# Edits to a minibinder against a Glycomyces lipoprotein

The target was the lipoprotein with a Yx(FWY)xxD motif from Glycomyces.

Target sequence: MTRWIRHQRACAAAAAAFALLGAAACGDSDGGDSNSGYGTDPTTADSSESASPSEAPSAADTASLATATDDDHGEFLVDNDGFALYLFTTDTPDTPTCYDTCATAWPPLLTDTADVTAGGAVDAALIGTAERTDGTMQVTYNGWPLYYYTEDDEPGETEGQGVQSVWYLVAPNGDANTTDN

Starting binder sequence: DRRERREDRKRRRRRRMSEEDREILEQLRRIIRELRRALERPNPSEGWREEIRRFLREVKILERRFERYGRNNRLIRQIIYFLRRYLERLLQ

This is the structural model for those sequences.
């Protein structure tokens, strides 16, 4: 009985106010943002346009996983900038359940392509993706959808560890990192 | 000990964001906190749409600032992407 009540209370606090308006206006509503000030460098343009100053928009958003280590938690997953990544024990394999107000605190780690790169002690065989309800792709590790925590101010912070007893750092072997809460 | 502390500071600086990225992230976090408070109210306040429009304008300003510097901080990019889509959806 209490499991069901816990679910209802978490949803009722926020979703009732706004969730039903999610008729995604998949419009092109930002028609006025165009910062099209491009300029080709006149340096050795042997190929036509090194217009790829390496931030080619369509291919640049592939996620990257690495590991970090600290004295309190040992080794855990981070992104390529060193921000800690977390799993949510309420998720089921490859099925993210953190949406709406949950996702404002725990933004998903999204990727545009399934070719997520692995560094450090990351096991590339454990990397996957899961589709969110809005069609975006979230990176998974050992079936766990991965998230940031917005209260981590700097790389190396692990403020999300053990939060509400459902958020944990991820060990390189793919299990929840349960060292010291 | 002093040598060890210097190496630790170097490691921390390598893992730290630039000053500009940190300022952007702090402002995004403020927007998220204010948004969470607005969403946690039992009933939407009067003027909640204008509140959400203000958040969206602030996110777009931060997005332009972030892109001007050509930064590749993935956390910031992901937060901006999420907030824009979420705020736009709330207004629909």
């Amino acid at each position: 009985m209490t499991r069901w009540i816990r679910h209802q209370r978490a949803c009722a606090a926020a979703a009732a106010a706004f969730a039903l308006l999610g008729a995604a206006a998949c419009g092109d509503s930002d028609g006025g943002d165009s910062n099209s000030g491009y300029g080709t460098d006149p340096t050795t343009a042997d190929s036509s346009e090194s217009a790829s100053p390496s931030e080619a928009p369509s291919a640049a958003d592939t996620a990257s996983l690495a590991t970090a280590t600290d004295d309190d938690h040992g080794e855990f997953l981070v992104d390529n900038d060193g921000f800690a990544l977390y799993l949510f024990t309420t998720d089921t394999p490859d099925t993210p359940t953190c949406y709406d107000t949950c996702a404002t605190a725990w933004p998903p780690l999204l990727t545009d392509t399934a070719d997520v790169t692995a560094g450090g002690a990351v096991d590339a065989a454990l990397i996957g993706t899961a589709e969110r309800t809005d069609g975006t792709m979230q990176v998974t590790y050992n079936g766990w959808p991965l998230y940031y925590y917005t209260e981590d101010d700097e790389p190396g912070e692990t403020e999300g560890q053990g939060v509400q007893s459902v958020w944990y750092l991820v060990a390189p072997n793919g299990d929840a990192n349960t060292t010291d809460n | 000990d002093r040598r060890e502390r210097r190496e630790d500071r170097k490691r921390r600086r390598r893992r730290r964001m630039s000053e500009e990225d940190r300022e952007i992230l702090e402002q995004l976090r403020r927007i998220i906190r204010e948004l969470r408070r607005a969403l946690e109210r039992p009933n939407p306040s009067e003027g909640w749409r204008e509140e959400i429009r203000r958040f969206l304008r602030e996110v777009k300003i931060l997005e332009r600032r972030f892109e001007r510097y050509g930064r590749n901080n993935r956390l910031i990019r992901q937060i901006i992407y999420f907030l824009r889509r979420y705020l736009e959806r709330l207004l629909q």

All structures and outcomes here came from computed predictions of the interface, not from measurements of affinity.

## R49M and R74K

The first candidate, R49M with R74K, was expected to perform about as well as the starting design, which served as the template (the best design so far). In helix 4, binder K74 kept the backbone hydrogen bond to target D81 but lost arginine's salt bridge to target D61. M49, in binder helix 3, gave up only a marginal contact with target L21. The D61 bridge appeared dispensable in this adjusted pose.

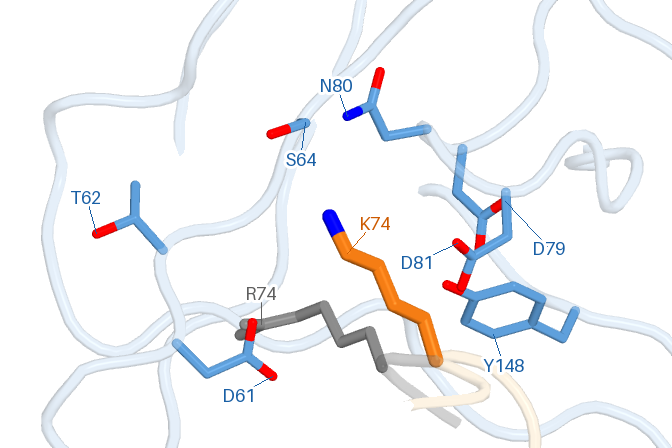
R74K near target D61 and D81, with the old side chain in gray, the new one in orange and target residues in blue. Only one of the repeated predictions is pictured each time, with dashes for its possible hydrogen bonds; the description keeps to bonds found in a majority of the models.

## R84Y

R84Y was expected to hurt severely. Binder R84, in helix 4, had no stable partner on the target, yet the tyrosine candidate could not be placed with confidence. The contacts did not explain this loss.

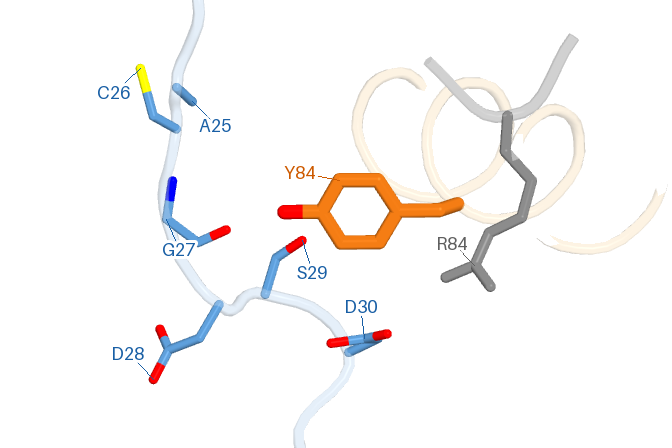
R84Y overlaid on the template's pose, near target residues A25 to D30.

## R29E

The charge reversal R29E was expected to hurt greatly. From helix 2, binder R29 had formed salt bridges with target E151 and D153, and with glutamate no reliable binding arrangement emerged. A carboxylate facing this acidic loop was probably repelled.

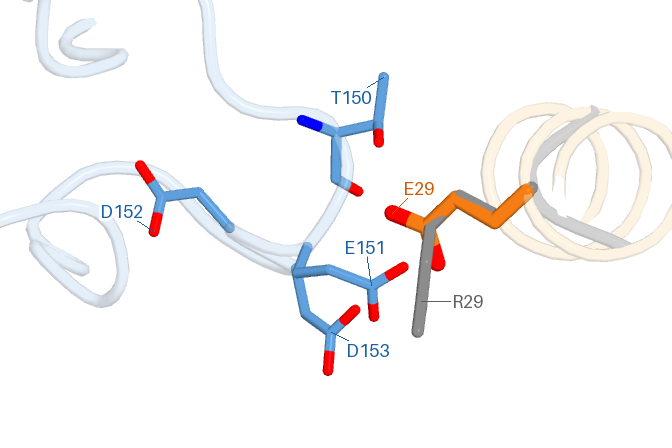
R29E overlaid on the template's pose, beside target T150, E151, D152 and D153.

## R22Y and L75Y

Together, R22Y and L75Y were expected to make little difference. In helix 4, binder Y75 retained leucine's packing against target F83 and Y148, reached Y149, and hydrogen-bonded to the target backbone at Y149, T150 and D152. In helix 2, binder Y22 lost arginine's salt bridge to target E154. Gains and losses may have cancelled, although contacts also changed elsewhere as the binder moved.

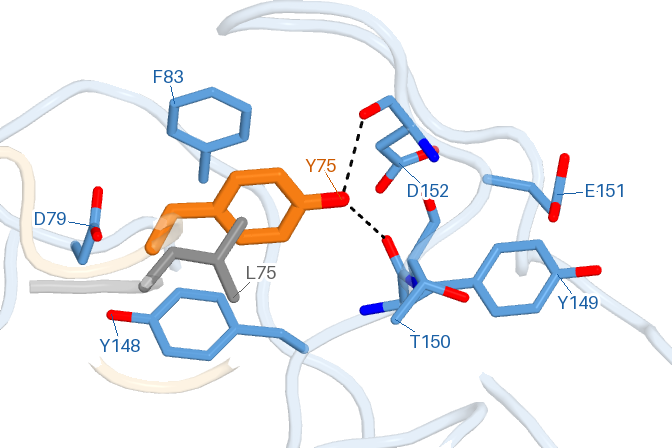
L75Y among target F83, Y148, Y149, T150 and D152.

## L75K

L75K alone was expected to help greatly, and this candidate became the template. Binder K75 still lay against target F83 and Y148 and, in an altered pose, added hydrogen bonds to the backbone of target Y149 and D152. Lysine probably suited the site because its hydrocarbon stem could cover the aromatic rings while its charged tip met carbonyl oxygens in an acidic loop.

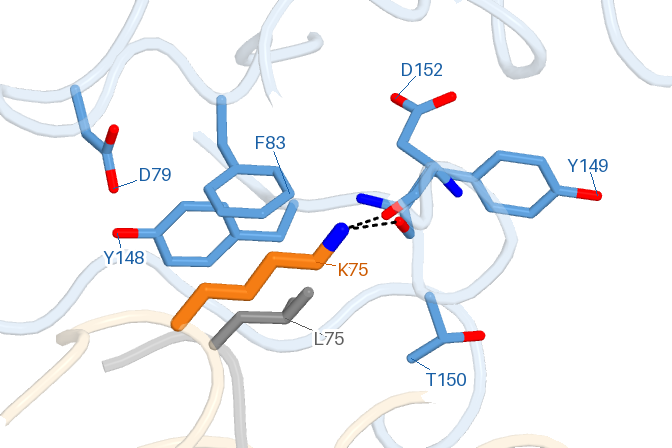
L75K with target F83, Y148, Y149 and D152.

## E67Q and K75I

Combining E67Q with K75I was expected to hurt badly, and no credible complex was predicted. Binder E67, in helix 3, had made no lasting target contact, whereas isoleucine could not supply lysine's hydrogen bonds to target Y149 and D152. K75I was therefore the likelier cause, though it was not tested alone.

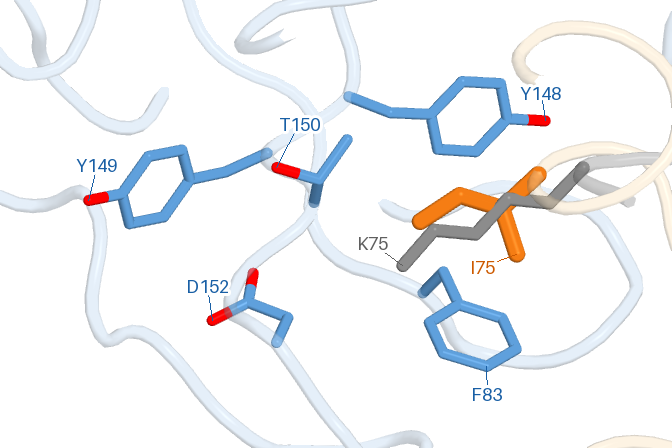
K75I beside target F83, Y148, Y149 and D152.

## N73R and R74S

The candidate with N73R and R74S was expected to hurt binding severely and could not be docked reliably. Binder N73, in the loop before helix 4, had only grazed target D81 and F83. Binder R74 had bridged to target D61, hydrogen-bonded to the T62 backbone and rested against A63. Serine may have been too short for these contacts, or the new arginine may have fitted poorly.

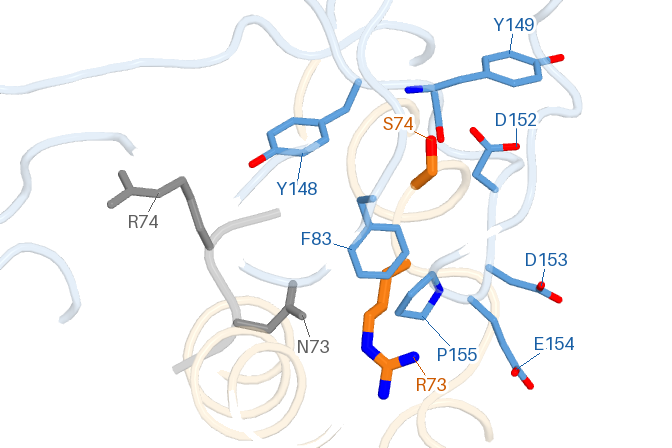
N73R and R74S overlaid on the template's pose, with target F83, Y148, Y149 and D152 to P155.

## R33A and L90Y

R33A with L90Y was expected to hurt. Alanine removed the salt bridge from binder R33, in helix 2, to target E151, while tyrosine near the end of helix 4 lost only a faint contact with target Q8. The missing bridge was the more plausible cause, even though the repositioned binder gained another between its R14 and target E154.

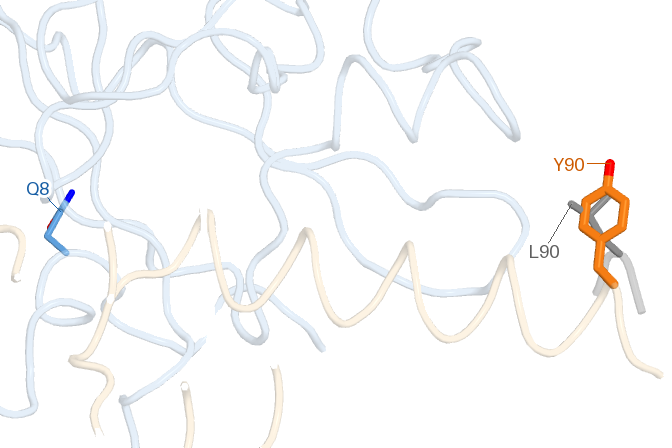
L90Y near target Q8.

## R14P

R14P was expected neither to help nor to hurt. This binder loop position exchanged a glancing contact with target E154 for an equally weak one with target D81 as the pose changed. The arginine seemed to contribute little in this template.

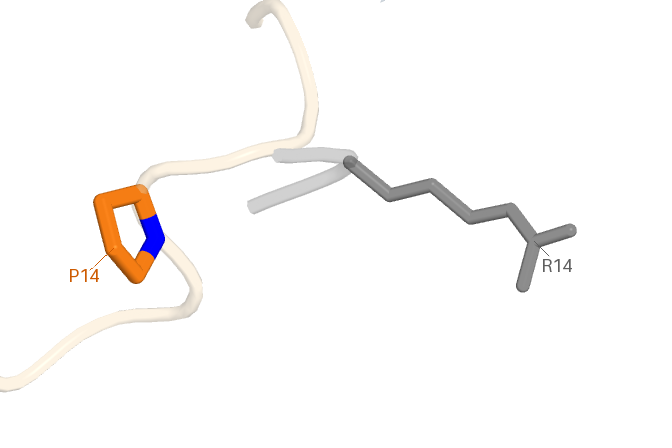
R14P with the old binder overlaid on the new pose and no target residue close enough to draw.

## P44T

The loop edit P44T was expected to hurt greatly. Binder P44 had rested against target W4, whereas threonine found no consistent partner and the binder settled differently. Losing the contact between the two rings may have mattered, as may losing proline's rigidity between helices 2 and 3.

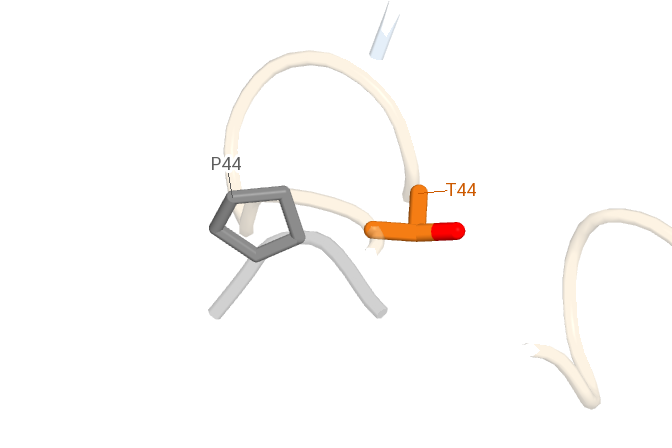
P44T with the old binder superimposed on the new pose and no target residue within drawing range.

## R6N and I32P

No real change was expected from R6N with I32P. Binder P32 preserved isoleucine's contacts with target T104 and T150, and N6, in binder helix 1, merely brushed target D71 and D72. Proline usually strains a helix, but any cost in helix 2 may have been offset by new bonds from binder R14 to target E154 and from binder R74 to the target L110 backbone.

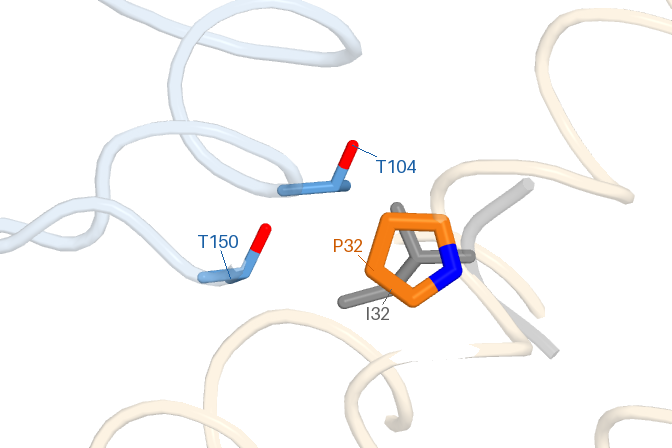
I32P with target T104 and T150.

## R9S and Y86L

The pair R9S and Y86L was expected to be neutral. Binder position 9, in helix 1, engaged the target in neither form. In helix 4, binder Y86 had covered target D100, T101 and T104, while leucine only just reached T104. The aromatic ring therefore appeared nonessential despite its broader footprint.

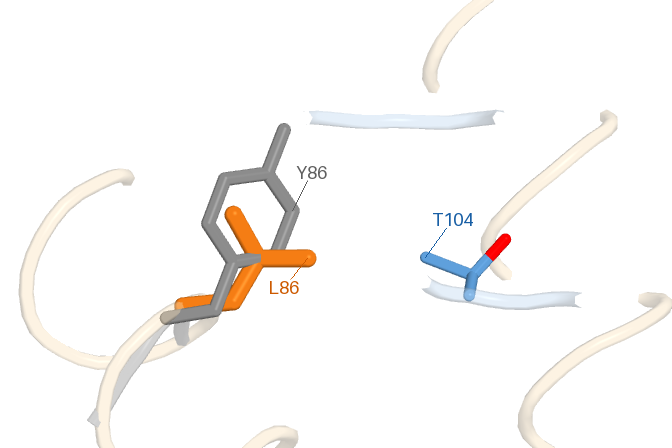
Y86L near target T104, with the old binder overlaid on the new pose.

## R22E and R74E

Reversing two charges with R22E and R74E was expected to hurt. Binder position 22 lost its salt bridge to target E154, and position 74 lost its bridge to target D61, contacting D79 and D81 instead. Binder R77 also parted from target D61. Added negative charge probably suited this acidic surface poorly, despite some new contacts elsewhere, but neither edit was isolated.

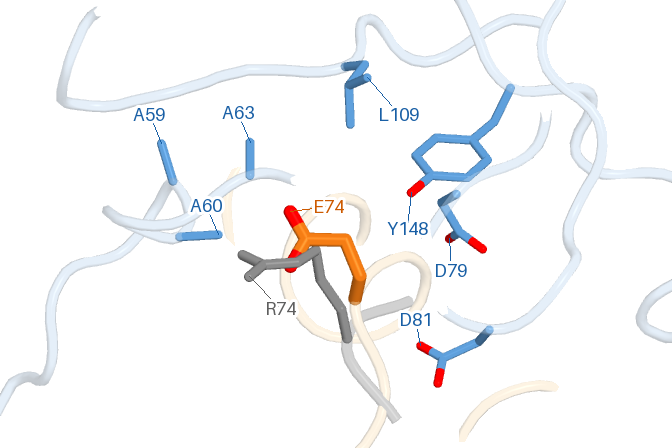
R74E near target A63, D79, D81 and L109.

## R14F and R29I

R14F with R29I was expected to help, and both edits entered the template. Binder F14 lay against target G82, replacing a weak contact with E154. Binder I29 gave up the salt bridge to target D153 but packed against that residue and T150. Position 29 thus did not seem to require a positive charge, suggesting that glutamate had failed by adding a negative one. Either edit could have produced the gain.

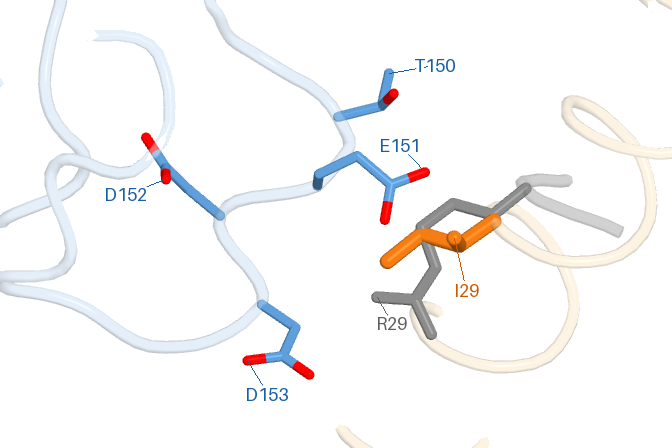
R29I beside target T150, E151, D152 and D153.

## R15Q and R89H

Introducing R15Q and R89H was expected to hurt. Binder loop position 15 stayed in marginal contact with target P155, but H89, in binder helix 4, lost arginine's salt bridge to target D100. Histidine is shorter and mostly uncharged, which plausibly explained the decline, although packing also changed elsewhere.

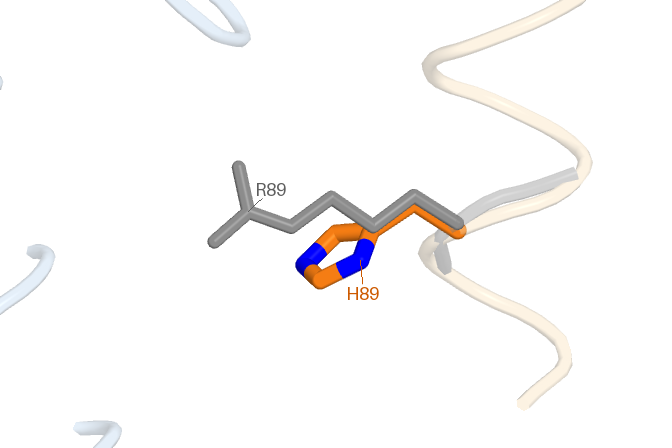
R89H with the old binder overlaid on the new pose and no target residue near enough to show.

## R36I and Q78L

R36I and Q78L together were expected to hurt severely, leaving no dependable model of the complex. Binder R36, in helix 2, had only skimmed target T101, T104 and A105. Binder Q78, in helix 4, had lain against target L109 and L110 and hydrogen-bonded to the L110 backbone. Leucine's side chain could not form that bond, making Q78L the stronger suspect.

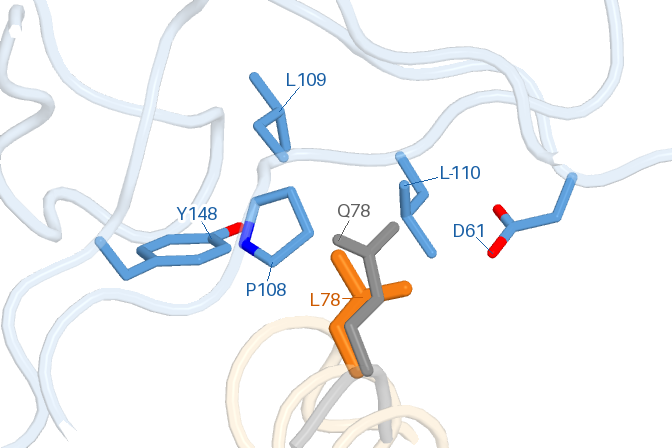
Q78L overlaid on the template's pose, near target P108, L109, L110 and Y148.

## R12Q and I32V

The candidate carrying R12Q and I32V was expected to help binding and became the template. Binder loop position 12 had no regular target partner before or after, and binder V32 kept the contacts with target T104 and T150. Binder I29 and R33 gained packing against target E151, as did binder K75 against target T150. The smaller valine may have let helix 2 sit closer, though a contribution from R12Q could not be excluded.

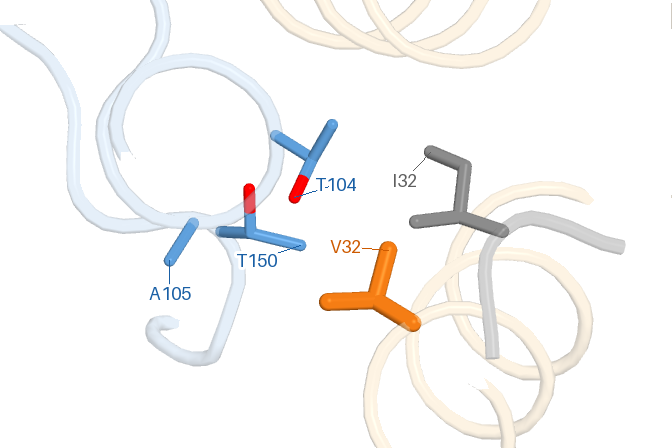
I32V with target T104, A105 and T150.

## A38L and Q78M

A38L with Q78M was expected to hurt greatly. Binder L38, in helix 2, made only slight contact with target W4. Binder M78 still touched target L110 but lost the hydrogen bond to its backbone, and contacts with target E151 and T62 also fell away as the binder moved. As with Q78L, the loss pointed to glutamine's amide, although both candidates carried a second edit.

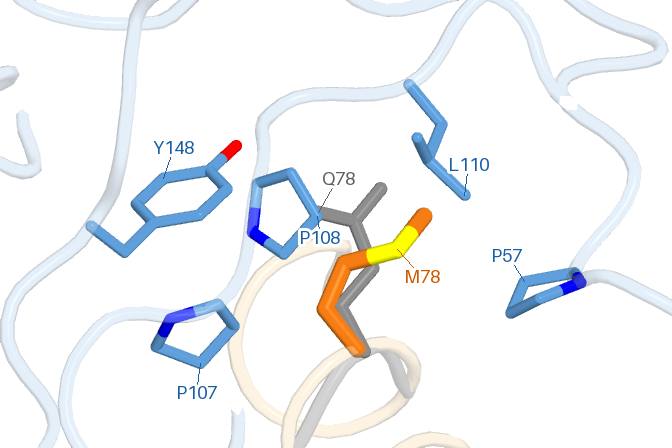
Q78M near target P107, P108, L110 and Y148, with the old binder overlaid on the new pose.

## The design with R12Q, R14F, R29I, I32V and L75K

The best design overall carried these five edits. Its interface was modelled with confidence and was predicted to be far better than that of the starting binder.

Final binder sequence: DRRERREDRKRQRFRRMSEEDREILEQLIRIVRELRRALERPNPSEGWREEIRRFLREVKILERRFERYGRNNRKIRQIIYFLRRYLERLLQ

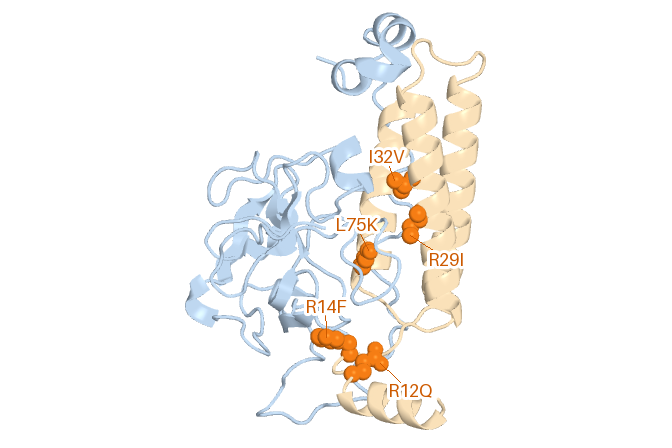
The final complex, with the target in pale blue, the binder in pale orange and side chains that differ from the start as orange spheres.

The predictions favored a binder whose helices 2 and 4 combined close packing with hydrogen bonds to the backbone of target loops. The clearest preference was lysine at binder position 75, lying across target F83 and Y148 and bonding to Y149 and D152. Paired edits also supported glutamine at binder position 78 for the target L110 backbone, and compact hydrophobic residues at binder positions 29 and 32, near target T150.

Around this core, the predictions tended to favor arginine at binder positions 22, 33, 74 and 89, facing target E154, E151, D61 and D100, respectively, although not every salt bridge was essential. They disfavored acidic residues opposite the acidic loops, most clearly at binder position 29, and candidates that replaced K75 or Q78 with nonpolar side chains. They also favored retaining binder P44 and R84, the latter despite its lack of a stable target contact.